The target was a DUF5064 family protein from Pseudomonas: MFQPGHLHCASRGHGQRFDLHLRYSLRDEVENGRWVDFDLRGSIAGRPFHERFELPRELACNFASAAMRVASKHGLRLPAGTMLFLRDDYEAMFCDLRRRLKIRPGEPLDLQRLADLTPAQPRCAVAESIIRH

The starting design was a 94-residue minibinder: MESEREELRRELEELKKVKEKVEEVLERRGKTAKNKRLKFYFDHFFQNIEFAEELFNNPETPVEDVMEFLGFEKEFILEILKRRDPELYDLFKQ

Folding the sequences together gives this model.
């Protein structure tokens, strides 16, 4: 479930149990530019954790890979096809970040432009999901 | 399937060589603010490559999903480099 600034992802029913909250906010640094601070906390198999990471503006929309590395470190079992997701919620967060960061068409974070640069449609489920926006 | 898995293994090995070359270039350039930010971009990318290798080594992971993840990550960093560092772009594009 996505709300601006907060992505909540929890298991339903069977399988590995997890309850994850990813929060983010923008931070401007004089001389170092714009950054996004991410706060990932929750539990996986009943074990709580809390980790923070940051990404500069240019990498911020690649937040899913960073979040997945943290969750995997804390025991989340992710087949590659599913690690990219609950697509509607991640697409909503991706679009909210683009809007907050004022990312224009043609910048590196414009995945429609990335899709146009490859000879075929993106093979990555994340890229395909994101492009639908 | 065998061909795709071997191609992916070769690509992961080539990226390790690219990592060494990138580290050499950044060391030669020194520790400016620009080079520290570039190092951050590459540290992020190579952490993703290590993660892709973990996924590759998991027999339950479809090879196609790892290839798609790697393809996306490579295109992501190439788009950043194209505008910000033509030397590293050319090195990485190989």
């Amino acid at each position: 479930m996505f709300q601006p600034g907060h992505l909540h992802c929890a298991s339903r029913g069977h399988g590995q149990r997890f309850d994850l909250h990813l929060r983010y906010s923008l931070r401007d640094e004089v001389e170092n530019g714009r950054w996004v601070d991410f706060d990932l906390r929750g539990s996986i198999a009943g074990r709580p954790f809390h980790e923070r990471f940051e990404l500069p503006r240019e990498l911020a929309c690649n937040f899913a890979s960073a979040a997945m590395r943290v969750a995997s470190k804390h025991g989340l079992r992710l087949p590659a096809g599913t690690m990219l997701f609950l697509r509607d919620d991640y697409e909503a967060m991706f679009c909210d970040l683009r809007r907050r960061l004022k990312i224009r068409p043609g910048e590196p974070l414009d995945l429609q432009r990335l899709a146009d640069l490859t000879p075929a449609q993106p093979r990555c489920a994340v890229a395909e999901s994101i492009i639908r926006h | 399937m065998e061909s795709e898995r071997e191609e992916l293994r070769r690509e992961l090995e080539e990226l390790k060589k690219v990592k060494e070359k990138v580290e050499e270039v950044l060391e030669r350039r020194g520790k400016t603010a620009k080079n520290k930010r570039l190092k951050f971009y590459f540290d992020h990318f190579f952490q993703n490559i290590e993660f892709a290798e973990e996924l590759f080594n998991n027999p339950e992971t479809p090879v196609e999903d790892v290839m798609e993840f790697l393809g996306f990550e490579k295109e992501f960093i190439l788009e950043i480099l194209k505008r910000r560092d033509p030397e590293l772009y050319d090195l990485f594009k190989q």

The binder met the target through its second and third helices. On the target, the site ran from strand residues W35 and P56 past E58, L59 and N62 to a helix carrying S65, M68 and R69, with L109, R113 and L114 alongside. All structures and binding outcomes described here came from computational prediction, and none was measured.

Trial 1 applied T61I+E68N+G71E to the starting design. Binder loop residue T61 and third-helix G71 had no stable partners, and E68 only grazed target R123 and A125. With these swaps, the binder was predicted to bind more readily, and the variant became the current lead. I61 rested against target P79, N68 and E71 brushed target L117, and binder F51 traded target S72 for L78. The added nonpolar contact may have helped, though no swap was tested alone.

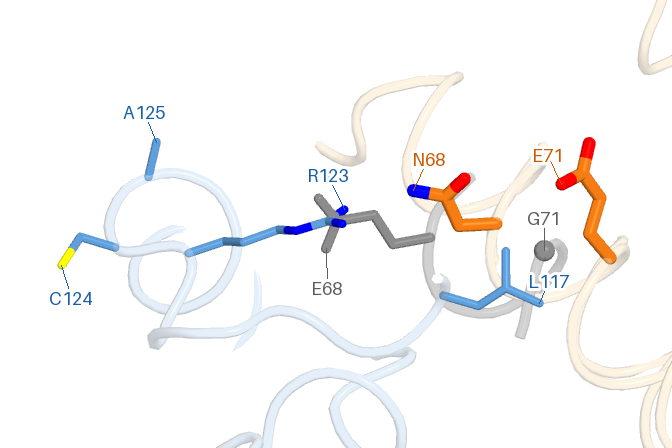
E68N and G71E near target L117, R123 and A125, with old side chains in gray, new ones in orange and target residues in blue. Throughout, dashed lines are the polar contacts of just the one model drawn; the discussion ignores those that don't recur across predictions.

Trial 2 was N48D+F76S. Binder N48 had hydrogen-bonded to target R69, and F76 had lain against target L59, C61, N62 and L109. In the prediction, the variant performed far worse than the current lead. It could not be placed reliably on the target. Serine probably left a largely hydrophobic patch uncovered, although the aspartate may also have contributed.

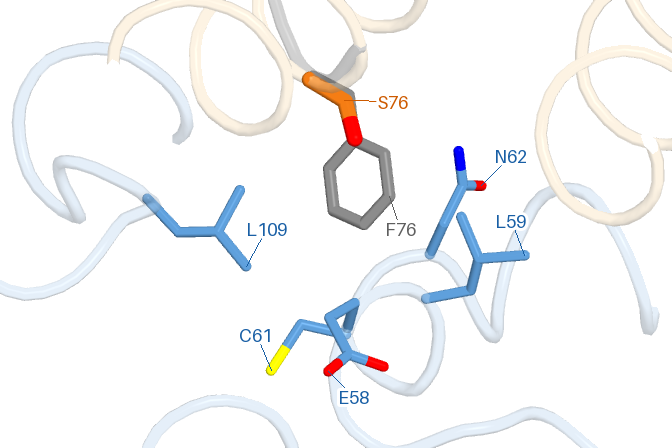
F76S, overlaid on the earlier pose, near target L59, C61, N62 and L109.

Trial 3 was F40M+F72D. Binder F40 had covered target P56 and L59, while F72 had covered target L114 and L117. Predicted affinity declined from the current lead. No dependable pose emerged. A carboxylate is costly to bury against leucines, which made F72D the likelier cause.

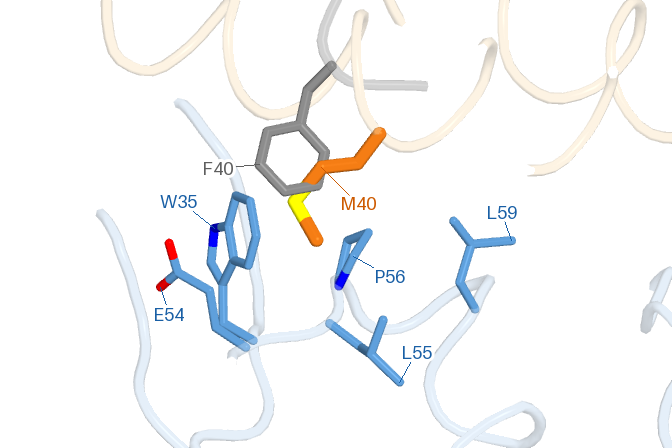
F40M near target W35, P56 and L59.

Trial 4 was E60R+F69V. Binder loop residue E60 had no lasting contact, and third-helix F69 lightly touched target S65. With the current lead as the baseline, the pair sharply lowered predicted affinity. The binding mode became uncertain. Such sparse contacts did not explain the loss, though valine is a poor helix former and might have unsettled the binder.

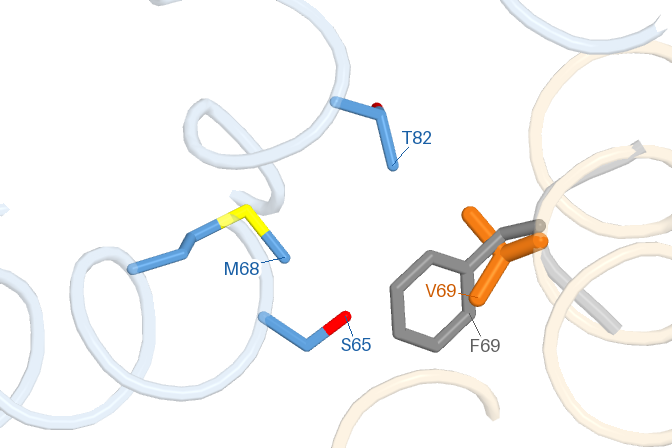
F69V, overlaid on the earlier pose, near target S65, M68 and T82.

Trial 5 was F40L+L55I+E73S. Binder F40 had contacted target P56 and L59, L55 had contacted target L78, and E73 had hydrogen-bonded to target N62 and S65. The binder was now predicted to bind less readily. Its placement was unresolved. Serine was probably too short to keep the glutamate's bonds, but the other swaps could not be ruled out.

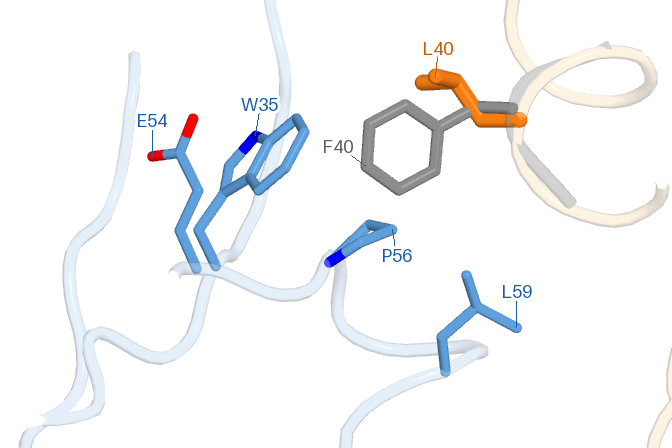
F40L, overlaid on the earlier pose, near target W35, P56 and L59.

Trial 6 was E71D+E75F+I80G, all in the third helix. Binder E71 had skimmed target L117, E75 had formed a salt bridge with target R113, and I80 had leaned on target E58. The modelled variant fared far worse than the current lead. No credible complex was obtained. Phenylalanine removed a complementary charge, while glycine removed a side chain and tends to loosen helices, so either could have been responsible.

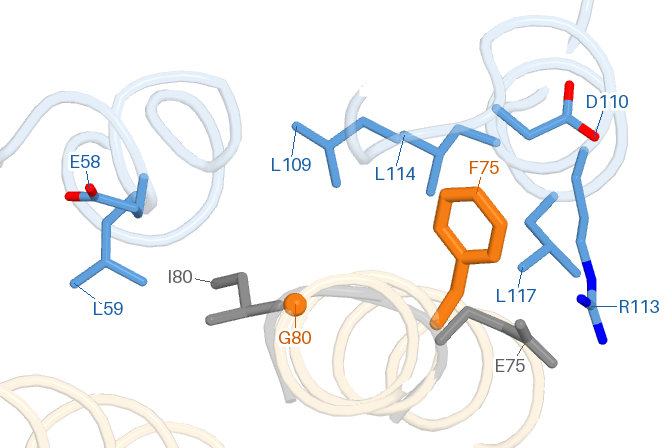
E75F and I80G, overlaid on the earlier pose, near target E58, L59, R113 and L114.

Trial 7 was E73D alone, at the binder residue that hydrogen-bonded to target N62 and S65. Predicted affinity fell steeply from the current lead. The pose could no longer be assigned with confidence. Aspartate keeps the charge but is one methylene shorter, suggesting that reach mattered here, as with the earlier serine.

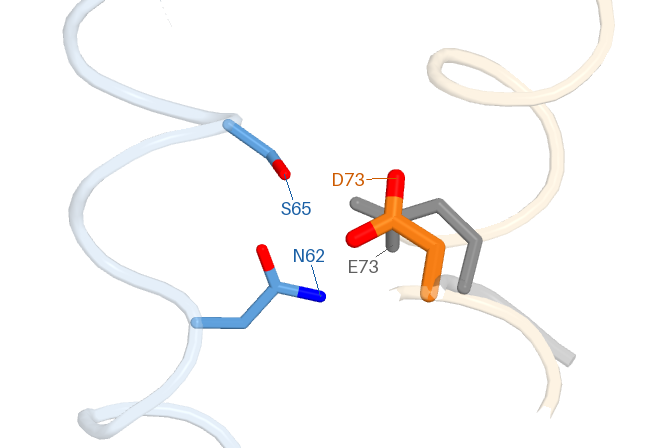
E73D, overlaid on the earlier pose, near target N62 and S65.

Trial 8 was N48Y, replacing the second-helix asparagine bonded to target R69. Relative to the current lead, the swap greatly lowered computed affinity. No reliable arrangement was found. Tyrosine was probably too bulky to reproduce the bond. The similarly sized aspartate had also appeared in a losing variant, consistent with a preference for the small neutral amide.

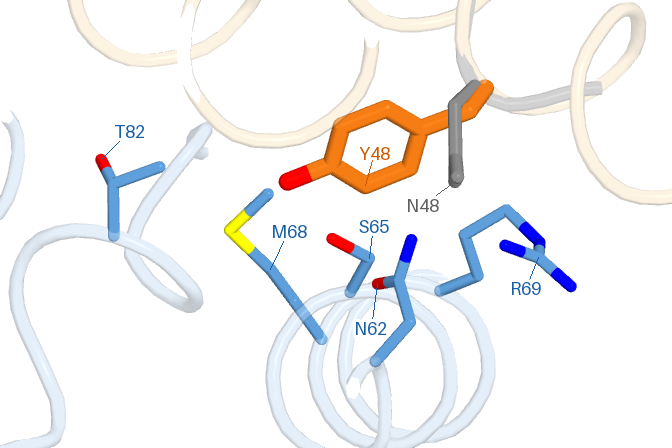
N48Y, overlaid on the earlier pose, near target N62, S65 and R69.

Trial 9 was E60M, at a binder loop position without a persistent target partner. The binder was expected to bind less readily than the current lead. Methionine made no stable contact either, so the interface offered no explanation.

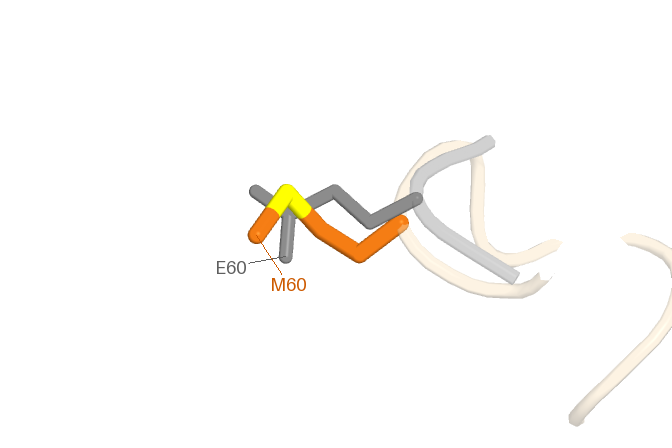
E60M, with the old binder overlaid on the new pose and no target residue close enough to draw.

Trial 10 was Q47I+N68Q. Binder Q47 had lain along target R69 and hydrogen-bonded to it, while N68 had only brushed target L117. Against the target, the variant was predicted to perform far worse than the current lead. Its position was poorly defined. An isoleucine side chain cannot hydrogen-bond to arginine, making Q47I the more plausible cause.

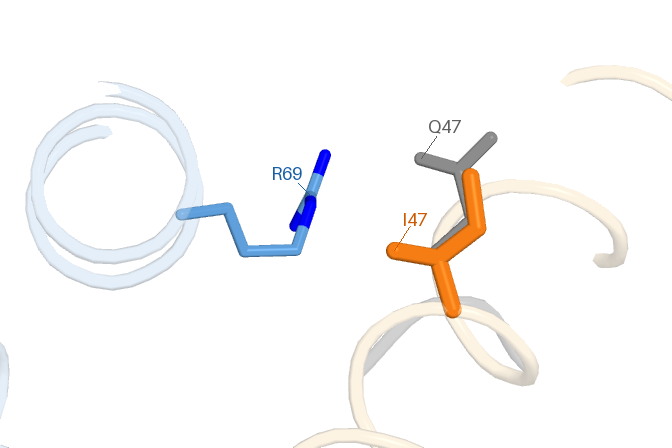
Q47I, overlaid on the earlier pose, beside target R69.

Trial 11 was R84K. Binder R84, in the third helix, had rested against target E58 and formed a salt bridge with it. Predicted affinity improved, and this variant became the current lead. Lysine kept the same interactions, so the contacts did not account for the gain, although both residues suited an acidic partner.

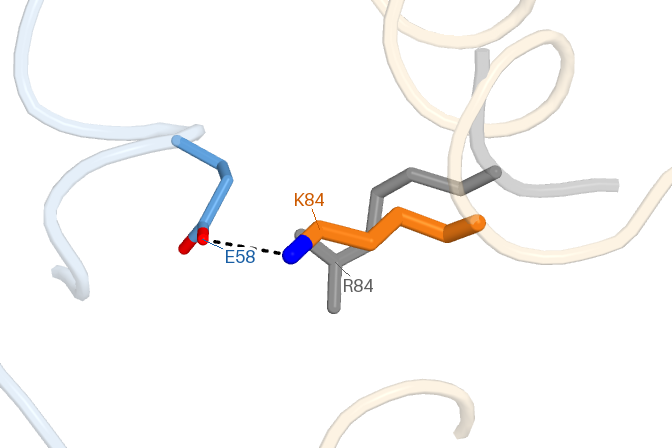
R84K beside target E58.

Trial 12 was F69L+R83E. Binder F69 had sat against target S65, and R83 had bonded to the backbone of target G106 while contacting E107 and P108. Measured against the current lead in the model, the swaps markedly lowered predicted affinity. No trustworthy pose resulted. Reversing the charge beside target E107 may have caused repulsion, although this and the earlier F69V variant also shared the loss of an aromatic ring.

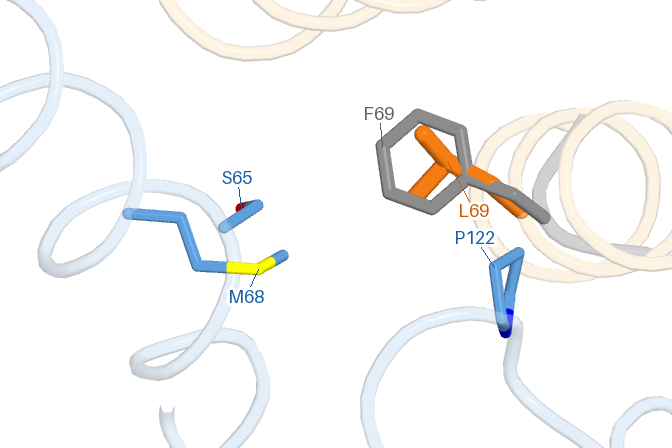
F69L, overlaid on the earlier pose, near target S65, M68 and P122.

Trial 13 was F40V+F76L. Binder F40 had spanned target W35, P56 and L59, and F76 had met target L59, C61, N62 and L109. The binder was now predicted to bind more readily, and both swaps entered the current lead. V40 retained target W35 and P56, while L76 retained L59, N62 and L109. Smaller hydrophobic residues may have let the helices settle better, but neither swap could be credited separately. The earlier losses with methionine and leucine at binder position 40 may have come from their accompanying swaps.

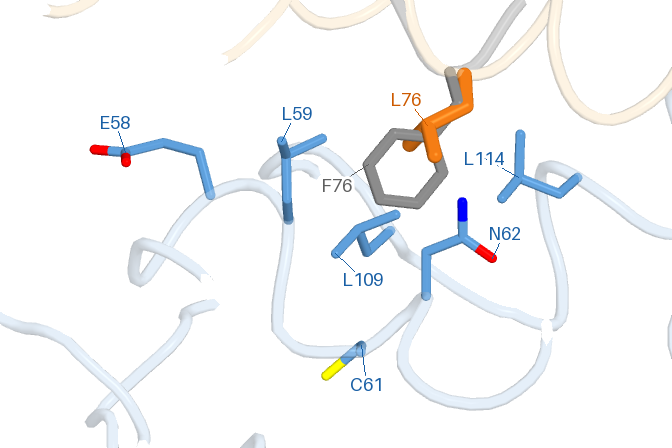
F76L near target L59, C61, N62 and L109.

Trial 14 was H44W+F51M, both in the second helix. Binder H44 had touched target L55 and L59 and hydrogen-bonded to N62, while F51 had lain against target M68, R69 and L78. The variant performed far worse than the current lead in the prediction. It lacked a convincing docked position. Tryptophan may have crowded the space around target N62, or methionine may have poorly replaced a flat ring.

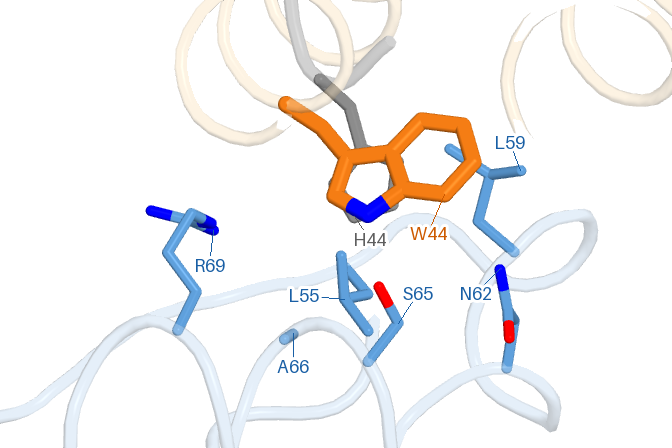
H44W near target L55, L59, N62 and S65.

Trial 15 was K36R+Q47E, also in the second helix. Binder K36 had no consistent partner, and Q47 had contacted and hydrogen-bonded to target R69. Computed affinity improved, making this variant the current lead. R36 formed salt bridges with target E29 and E54 and lay against W35, while E47 formed a salt bridge with target R69. Elsewhere, binder F72 gained target A115, binder R83 gained target P108, and binder L76 exchanged target L109 for L111. Better charge pairing was the likely reason, though the two contributions were not separated.

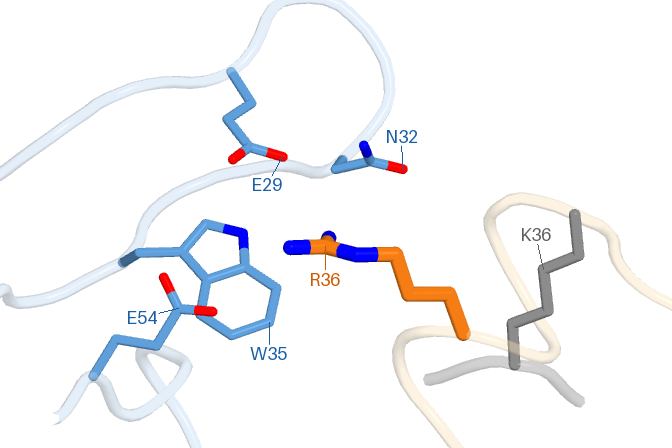
K36R near target E29, W35 and E54.

Trial 16 was R37Y+D65E. Binder R37 had bonded to the backbone of target N32 and R34, touched W35 and P56, and paired with E58; binder D65 had contacted target R123. With the current lead as the baseline, the swaps lowered predicted affinity. Y37 merely rested on target N32 and W35, and E65 only grazed target A80. New contacts from binder I61 to target L78 and binder E79 to target L114 apparently did not offset the lost polar network.

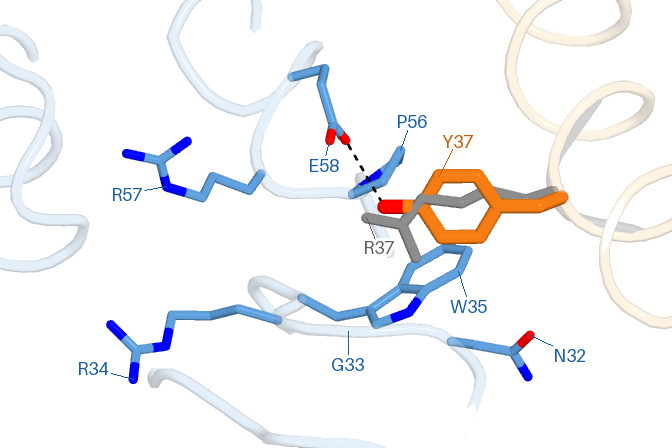
R37Y near target N32, R34, W35, P56 and E58.

Trial 17 was L76N+R83Q. Binder L76 had nestled against target L59, N62 and L111, and R83 against target P108 and L109. The binder was predicted to bind less readily. N76 shifted to target L109 and hydrogen-bonded to R113, Q83 scarcely reached target P108, and binder F72 lost target A115. As with serine earlier, a polar residue at binder position 76 probably covered the leucines poorly, although R83Q also gave up contact.

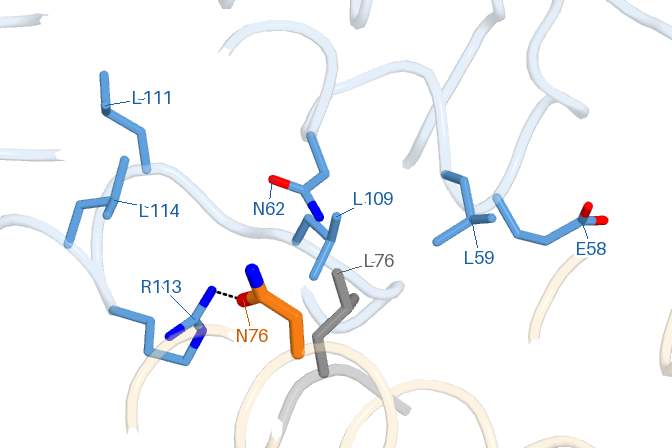
L76N near target L59, N62, L109, L111 and R113.

The best design came from trial 15 and carried K36R+F40V+Q47E+T61I+E68N+G71E+F76L+R84K. It had a confidently modelled interface and was predicted to bind far better than the starting design. Its sequence was: MESEREELRRELEELKKVKEKVEEVLERRGKTAKNRRLKVYFDHFFENIEFAEELFNNPEIPVEDVMNFLEFEKELILEILKRKDPELYDLFKQ

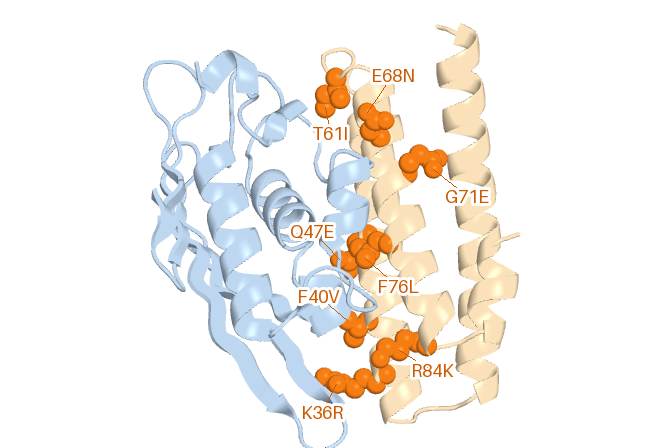
The final complex, with the target in pale blue, the binder in pale orange and side chains that differ from the start as orange spheres.

Overall, the predictions favored closely fitted polar residues at the center of the site. The clearest evidence concerned binder E73, facing target N62, and binder N48, facing target S65 and R69; shortening the first or enlarging the second was each enough for a large predicted loss. The remaining preferences came mostly from combined swaps and were less certain. Favored designs matched the target's charges, with binder R36 at target E29 and E54, binder R37 and K84 at target E58, and binder E47 at target R69. They kept binder H44 beside target N62 and used modest hydrophobic residues at binder positions 40 and 76, against target W35 and P56 and against target L59 and L111, respectively. They also retained binder F51, F69, F72, E75, I80 and R83. The predictions argued against polar or charged residues on the target's leucine patches, bulky rings at binder positions 44 and 48, and giving up the salt bridges and backbone bonds at the edge of the site.